Scientist: The target is small ribosomal subunit protein uS4B from Clostridium perfringens: MAKMMGPRFKMCRRLGLNVVGHPKAMKRADRGTSRADKKLSDYGIQLLEKQRLRAYYGVMERQFTRYVDQAFNSKEQPGEALLMILESRLDNMVYRMGFASSIRQARQMVNHGHFLVNGKKVNIPSFRLNIGDEVVLREKSRKTEMFVNNFKDSIGSEVPYVSKEEDNFKGIFTRKPKREEIPITIQEQLIVEFYSK

The starting nanobody, numbered sequentially along its chain, is: QVQLQESGGGLVQAGGSLRLSCAASGSISSIYLMGWYRQAPGKEREFVAGILSDGFTGYADSVKGRFTISRDNDTVYLQMNSLKPEDTAVYYCAAISLRGAAGGRYLAYWGQGTQVTVSS

Backbone model:
């Protein structure tokens, strides 16, 4: 379908080709200066960062909002509290402990009942681990070569808040993570700001 | 300073396609998000689509599945398929950088806008 020239006409006038060489014309063309434009740009970046964190941990918006409410009610900084809640999920910790190559795979393994938490079978991916909790791959599940290889190949590359016992197929959530130890590149302050409105 | 150059708008029949582009130049290393917003006559400007510096993309619900944002170096594209009369608007490119904690939160740059008109 043929293009109309209207948008190009606008764009040529606004492309920063300042034929009169006036600095203010360039300044207005190069950035939004209104308060409304700033609010809209802030919303977009905050929204996308929130969606990215949700996608990383695989958490639906309803559940994510509940975690945000918990984080805001915490005595700690909301961004750090939010990450702690997300990190403490069983599916994520199965991944961090090296039993799975992705959080998606970890969730499937948890749903299928391959893990014991402190000796009891837990098949709820959103189950929140406490400091000191032990996650063990069930003996019957150790016949699956991929699960065994994942766990053994990850020895020595675990995050500092996890320890592993190779022979027992055990991961231990040893302490509260420091933010810098969590291997994600999320700007959690953007998410705090998104929900502070 | 960041300069944004938009192109690709025009008139198209319902069900048709357009591809918008936005080239960024200048101090672009600090840009965290590039994206598209739109404003229909008499309405508020609204978010359409964005792409983060690591390649993560996000869309408004009204365009999900029909629009695709992509990036090639410093140029961002919006492929708009299955266009509807309701998509008629001025489309604005935006680039947003993160500022340090000391004073600035975000610094946004806006394009001049390109008209997209979808006829029935």
């Amino acid at each position: 379908m043929a293009k109309m020239m209207g948008p190009r006409f606008k764009m040529c006038r606004r492309l920063g080709l300042n034929v009169v060489g006036h600095p203010k014309a360039m300044k207005r063309a190069d950035r939004g200066t209104s308060r409304a434009d700033k609010k809209l740009s802030d919303y977009g970046i905050q929204l996308l960062e929130k969606q990215r964190l949700r996608a990383y941990y695989g958490v639906m918006e309803r559940q994510f909002t509940r975690y945000v409410d918990q984080a805001f009610n915490s005595k700690e900084q909301p961004g750090e509290a939010l990450l702690m809640i997300l990190e403490s999920r069983l599916d994520n910790m199965v991944y961090r402990m090296g039993f799975a190559s992705s959080i998606r795979q970890a969730r499937q393994m948890v749903n299928h009942g391959h893990f014991l938490v402190n000796g009891k079978k837990v098949n709820i991916p959103s189950f929140r681990l406490n400091i000191g909790d032990e996650v063990v791959l069930r003996e019957k599940s150790r016949k699956t070569e991929m699960f065994v290889n994942n766990f053994k190949d990850s020895i020595g590359s675990e995050v500092p808040y996890v320890s592993k016992e190779e022979d027992n197929f055990k991961g231990i959530f040893t302490r509260k993570p420091k933010r810098e130890e969590i291997p994600i590149t999320i700007q959690e302050q953007l998410i705090v700001e998104f929900y502070s409105k | 300073q960041v300069q944004l150059q938009e192109s690709g708008g025009g008139l198209v029949q319902a069900g048709g396609s357009l591809r918008l582009s936005c080239a960024a130049s200048g101090s672009i290393s600090s840009i965290y998000l590039m994206g598209w917003y739109r404003q229909a006559p008499g309405k508020e400007r609204e978010f359409v689509a964005g792409i983060l510096s690591d390649g993560f993309t996000g869309y408004a619900d009204s365009v999900k599945g029909r629009f695709t944002i992509s990036r090639d170096n410093d140029t961002v594209y919006l492929q708009m398929n299955s266009l509807k009369p309701e998509d008629t608007a001025v489309y604005y490119c935006a680039a947003i950088s993160l500022r340090g904690a000391a004073g600035g939160r975000y610094l946004a740059y806006w394009g001049q806008g390109t008209q997209v008109t979808v006829s029935s």

Colleague: None of these binders has been made or tested, so every structure and outcome is a prediction.

Scientist: The first mutant combines F56V and Y106F. The nanobody's F56, in CDR2, lies against target Q51, R52 and A55. Its Y106, in CDR3, touches target D42, I45 and L190 and hydrogen-bonds to Q46 and E193. Does this improve or spoil binding?

Colleague: It is predicted to spoil it badly, leaving no reliable pose. Losing either the ring at 56 or the hydroxyl at 106 could be responsible.

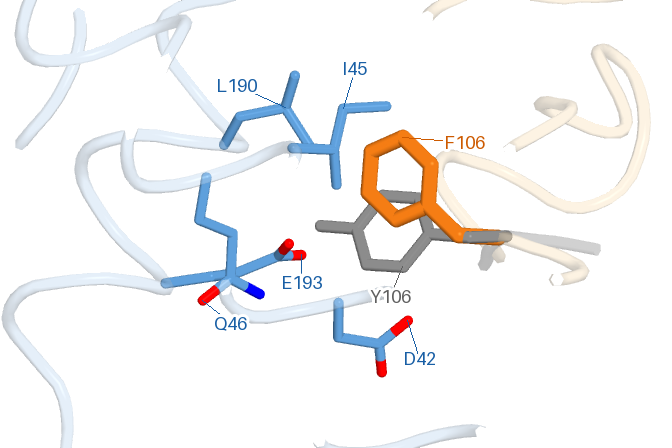
Y106F overlaid on the earlier pose by target D42, I45, Q46, L190 and E193, with the old side chain gray, the new orange and the target blue. The close-ups each come from a single predicted structure, whose polar contacts are dashed; the text follows the consensus of the predictions, so the two can differ.

Scientist: G50 in CDR2 only grazes target L48. Good or bad for binding: G50R?

Colleague: Very bad, by prediction, and no convincing complex forms. There is probably no room for a long, charged side chain beside that leucine.

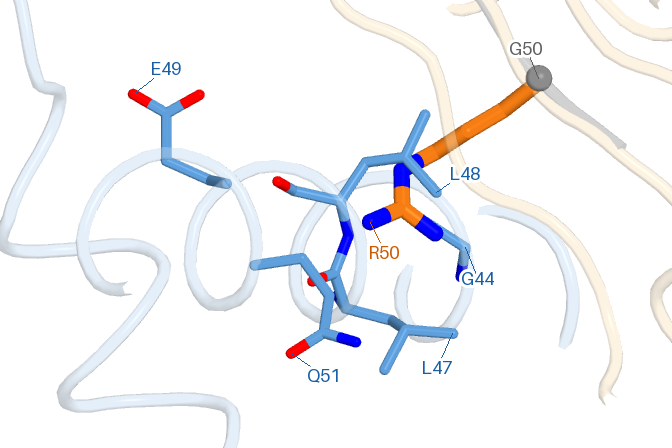
G50R overlaid near target G44, L47, L48, E49 and Q51.

Scientist: How does F56Y alone fare, adding a hydroxyl to the ring against target Q51, R52 and A55?

Colleague: It fares worse in the prediction. The pose shifts, and tyrosine hydrogen-bonds to the target's Q51 backbone and keeps R52 but loses A55. The new bond apparently doesn't repay the altered fit.

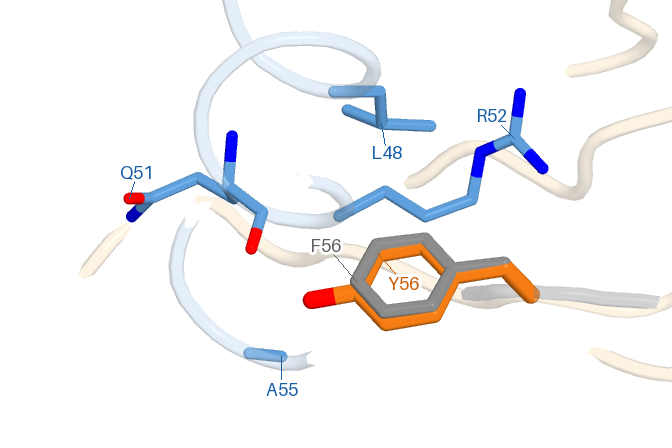
F56Y with target L48, Q51, R52 and A55.

Scientist: In CDR2, G50 and G58 brush target L48, while L52 rests on L48 and R52. Would G50R, L52M and G58E together mature affinity?

Colleague: No, predicted affinity erodes sharply, with no dependable pose. G50R does that alone, so we learn little about the other two.

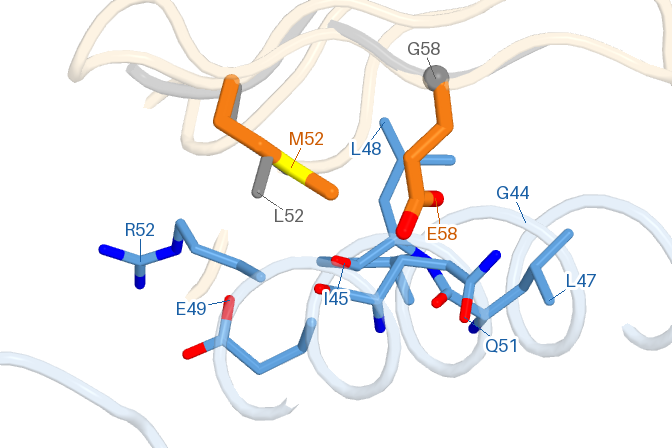
L52M and G58E overlaid near target L48, Q51 and R52.

Scientist: L33 in CDR1 contacts target I45 and L48, and A108 in CDR3 skims target R31, G32 and S41. Do L33I and A108G help or hurt?

Colleague: They are expected to hurt greatly, and the nanobody finds no clear placement. Isoleucine's branching near the backbone may fit poorly, or glycine may loosen the loop.

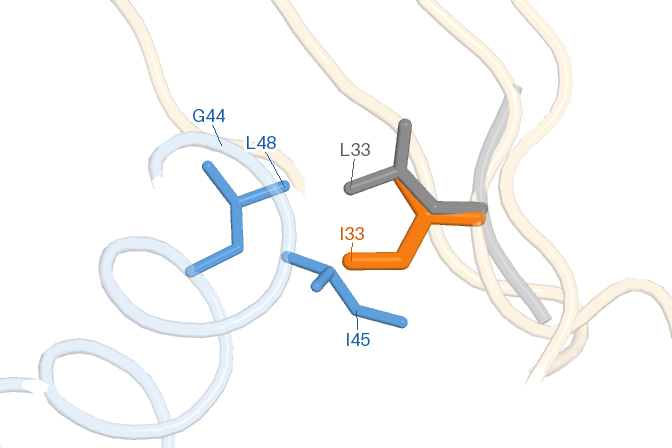
L33I overlaid near target G44, I45 and L48.

Scientist: D54 in CDR2 forms a salt bridge with target R52. In CDR3, L98 touches target I45, Q187 and L190, and R105 has no steady partner. Good or bad: D54E, L98I and R105N?

Colleague: Very bad, as modelled, with no credible pose. D54E keeps the charge and L98I the hydrophobicity, so shape may matter, though R105N could also be the cause.

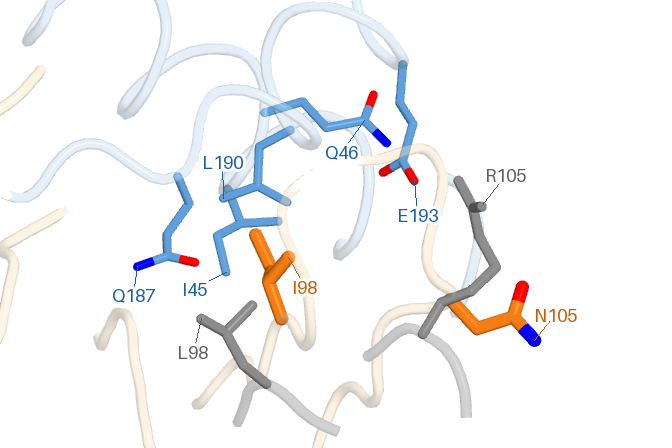
L98I and R105N overlaid near target I45, Q187 and L190.

Scientist: How does L33M compare, replacing the leucine against target I45 and L48?

Colleague: It is predicted to fare better, and becomes the best design so far. Methionine keeps both contacts and adds target G44, while the pose shifts and the nanobody's Y37 loses its hydrogen bond to the target's L40 backbone. A flexible, unbranched chain probably settles more closely over the helix, where glycine leaves space.

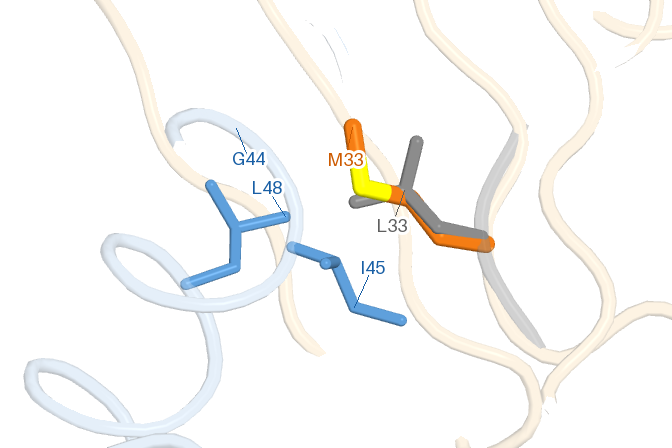
L33M with target G44, I45 and L48.

Scientist: Y106 now touches target D42 and L190 and hydrogen-bonds to E193, while A108 grazes target R31 and S41. Would Y106S with A108S mature affinity?

Colleague: Yes, predicted affinity rises, and both are carried forward. S106 hydrogen-bonds to target S41 and D42, and S108 makes a backbone hydrogen bond with target G32. The nanobody's N-terminus picks up target M26 and A29, while its W110 leaves target D37. Small hydroxyl side chains seem to suit this polar patch, though neither substitution can be credited alone.

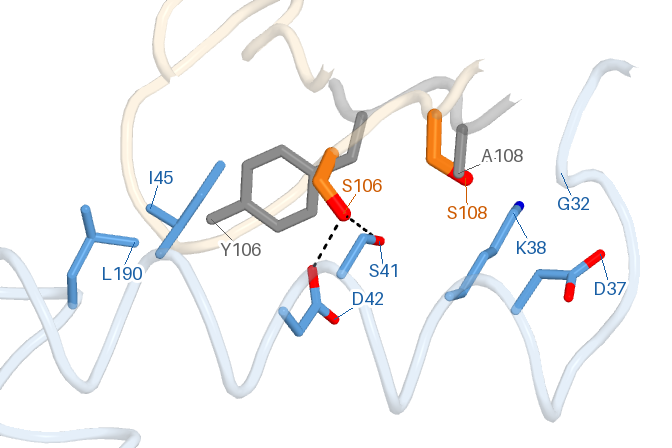
Y106S and A108S with target G32, K38, S41 and D42.

Scientist: In CDR3, I96 lies against target S41 and I45, while S97 and L107 make no lasting contact. Do I96T, S97L and L107T improve or spoil binding?

Colleague: They are predicted to improve it, giving a new best design so far. T96 keeps only I45, and the other two still have no steady partner. The pose shifts: the nanobody's Y32 gains target Q187, its R45 forms a salt bridge with target D37, and its S108 hydrogen-bonds to target S41, while some N-terminal contacts go. The benefit may be indirect, through loop shape.

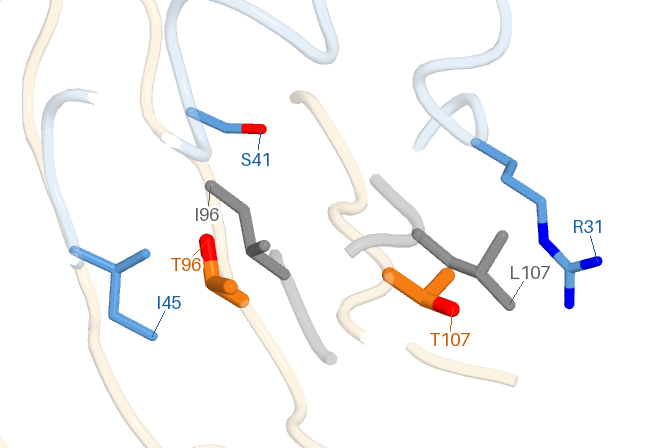
I96T and L107T with target R31, S41 and I45.

Scientist: L52 rests on target L48 and R52, D54 pairs with that arginine, and Y109 in CDR3 has no regular contact now. Good or bad: L52D, D54W and Y109D?

Colleague: Very bad, the prediction says, with no settled pose. Removing the salt bridge and putting a charge beside target L48 are both plausible causes.

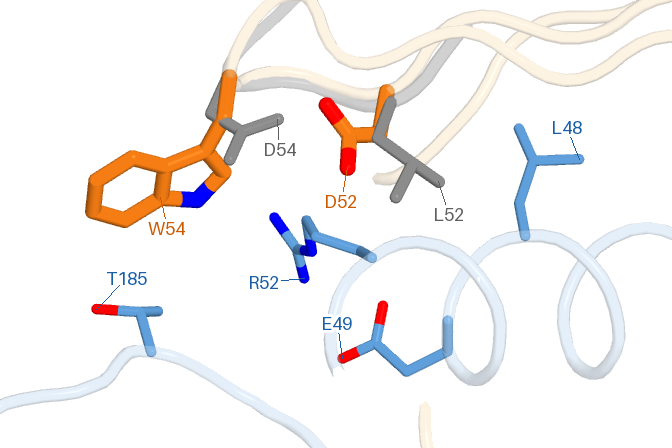
D54W and L52D overlaid near target L48, E49 and R52.

Scientist: How do G50L and L98T fare, given that G50 brushes target L48 and L98 sits on target I45?

Colleague: Far worse in the model, which yields no trustworthy complex. Even a nonpolar side chain may crowd position 50, and threonine at 98 would offer less hydrophobic cover.

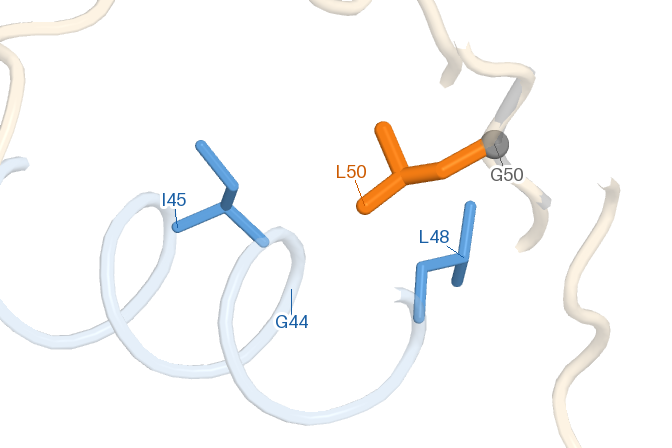
G50L overlaid near target G44, I45 and L48.

Scientist: A102 in CDR3 lightly touches target Q187 and Q189. Would A102S mature affinity?

Colleague: No, predicted affinity stays about flat, so alanine remains. Serine rests against Q189, but a small change at the interface's edge seems to matter little.

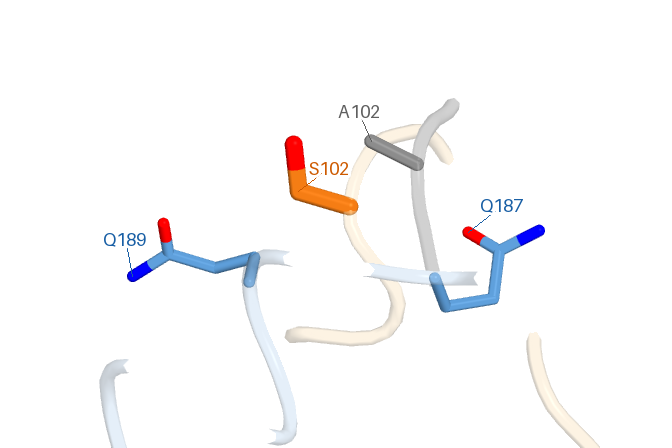
A102S with target Q187 and Q189.

Scientist: L52F and F56W enlarge the residues against target L48 and R52, and against Q51, R52 and A55, respectively. Do they improve or spoil binding?

Colleague: They are predicted to spoil it considerably. F52 adds target E49, but W56 loses target A55 and the pose shifts. The nanobody's L98 gains target L190, while its M33, F47 and D54 lose packing against target G44, Y43 and R52. The extra bulk probably pushes the neighbors out of place.

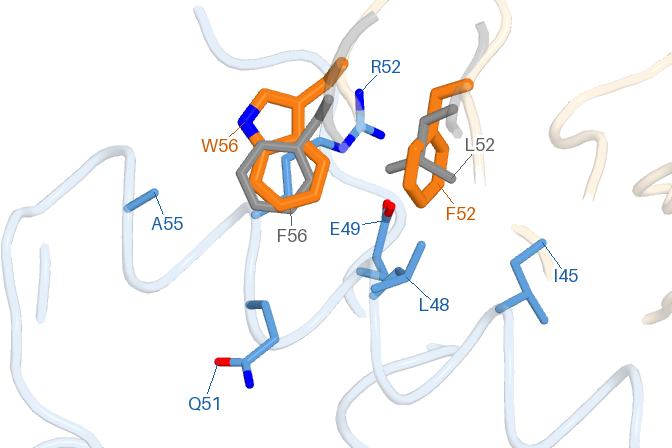
F56W and L52F with target L48, E49, Q51, R52 and A55.

Scientist: Good or bad: G50F with A102T, where the old residues just reach target L48, and Q187 and Q189, respectively?

Colleague: Very bad by prediction, without a reliable pose. Crowding at 50 is the likelier cause, though threonine at 102 is never tried alone.

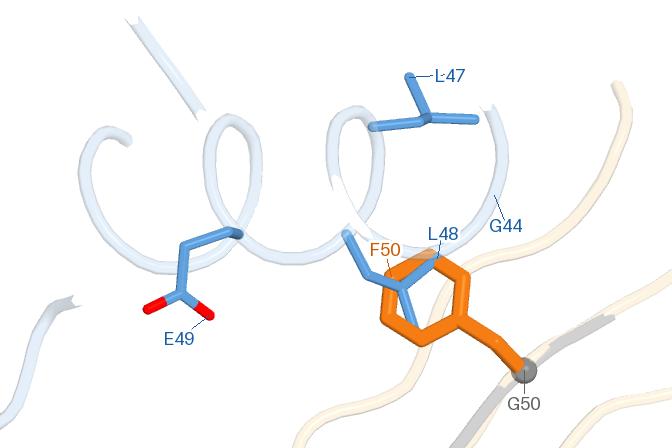
G50F overlaid near target G44, L47, L48 and E49.

Scientist: F56 covers target Q51, R52 and A55, and G103 in CDR3 grazes target L190. How does F56D with G103T fare?

Colleague: Far worse, as computed, and no clear pose emerges. Aspartate might complement target R52, but it gives up the ring's broad surface. Threonine could also strain the loop.

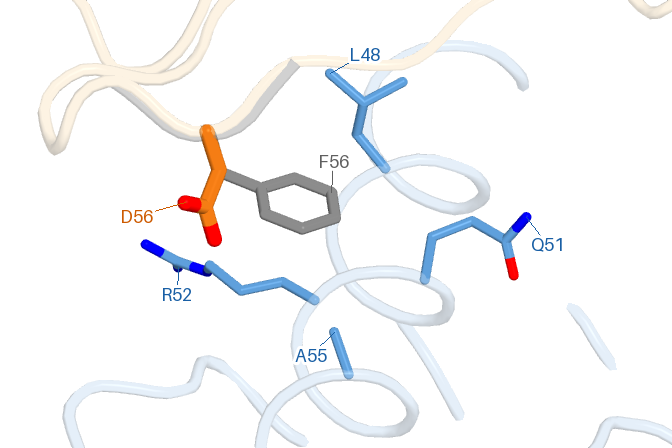
F56D overlaid near target L48, Q51, R52 and A55.

Scientist: G50 and G58 skim target L48, and S108 hydrogen-bonds to target S41. Would G50Y, G58I and S108Q mature affinity?

Colleague: No, predicted affinity falls steeply. The nanobody docks differently, with Y50 on target V20, I58 on target G16 and L17, and Q108 on target L40. The larger side chains presumably don't fit the original arrangement.

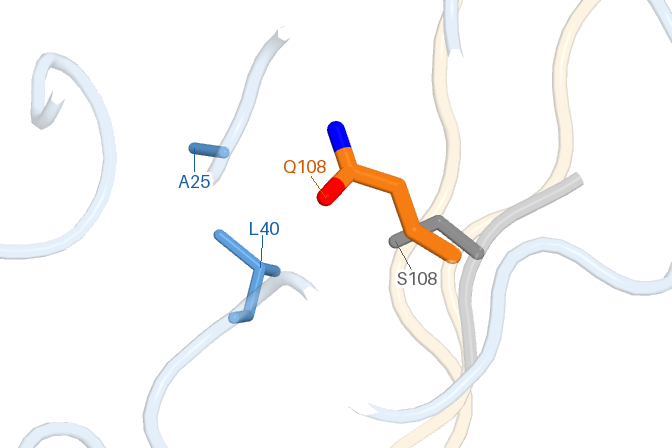
S108Q with target A25 and L40.

Scientist: Does F56I help or hurt, replacing the ring against target Q51, R52 and A55 with a branched chain?

Colleague: It is expected to hurt. Isoleucine keeps Q51 and R52 but misses A55. The pose shifts, adding N-terminal contacts but separating the nanobody's Y32 from target E49 and Q187, and its M33 from target I45. Hydrophobicity without phenylalanine's shape seems insufficient.

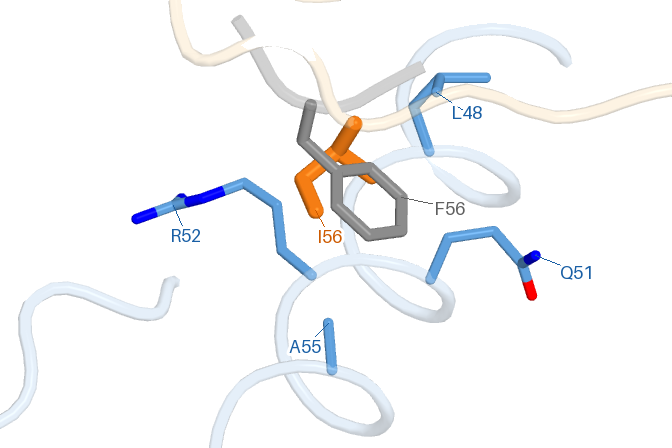
F56I with target L48, Q51, R52 and A55.

Scientist: Which design is best overall?

Colleague: The one carrying L33M, I96T, S97L, Y106S, L107T and A108S. It is predicted to bind far better than the start, with a confidently modelled interface: QVQLQESGGGLVQAGGSLRLSCAASGSISSIYMMGWYRQAPGKEREFVAGILSDGFTGYADSVKGRFTISRDNDTVYLQMNSLKPEDTAVYYCAATLLRGAAGGRSTSYWGQGTQVTVSS

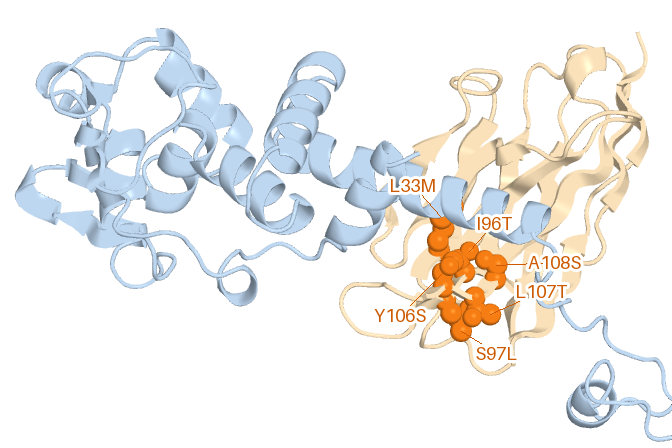
The final complex, with the target pale blue, the nanobody pale orange and changed side chains as orange spheres.

Scientist: What does this target want from a binder?

Colleague: The predictions favor close, largely hydrophobic cover of the target's G44, I45, L47 and L48, supplied by the nanobody's M33, F47, L52, T96 and L98. Phenylalanine is preferred at 56, where it reaches target A55.

Polar contacts flank that core. The nanobody's Y32 hydrogen-bonds to target E49 and R52, and its D54 and R45 form salt bridges with target R52 and D37. Serines at 106 and 108, favored as a pair, hydrogen-bond to target K38, D42 and S41.

The predictions argue against replacing G50 with anything bulky, exchanging F56, or putting charge or extra bulk at 52, although that last warning rests only on combined substitutions.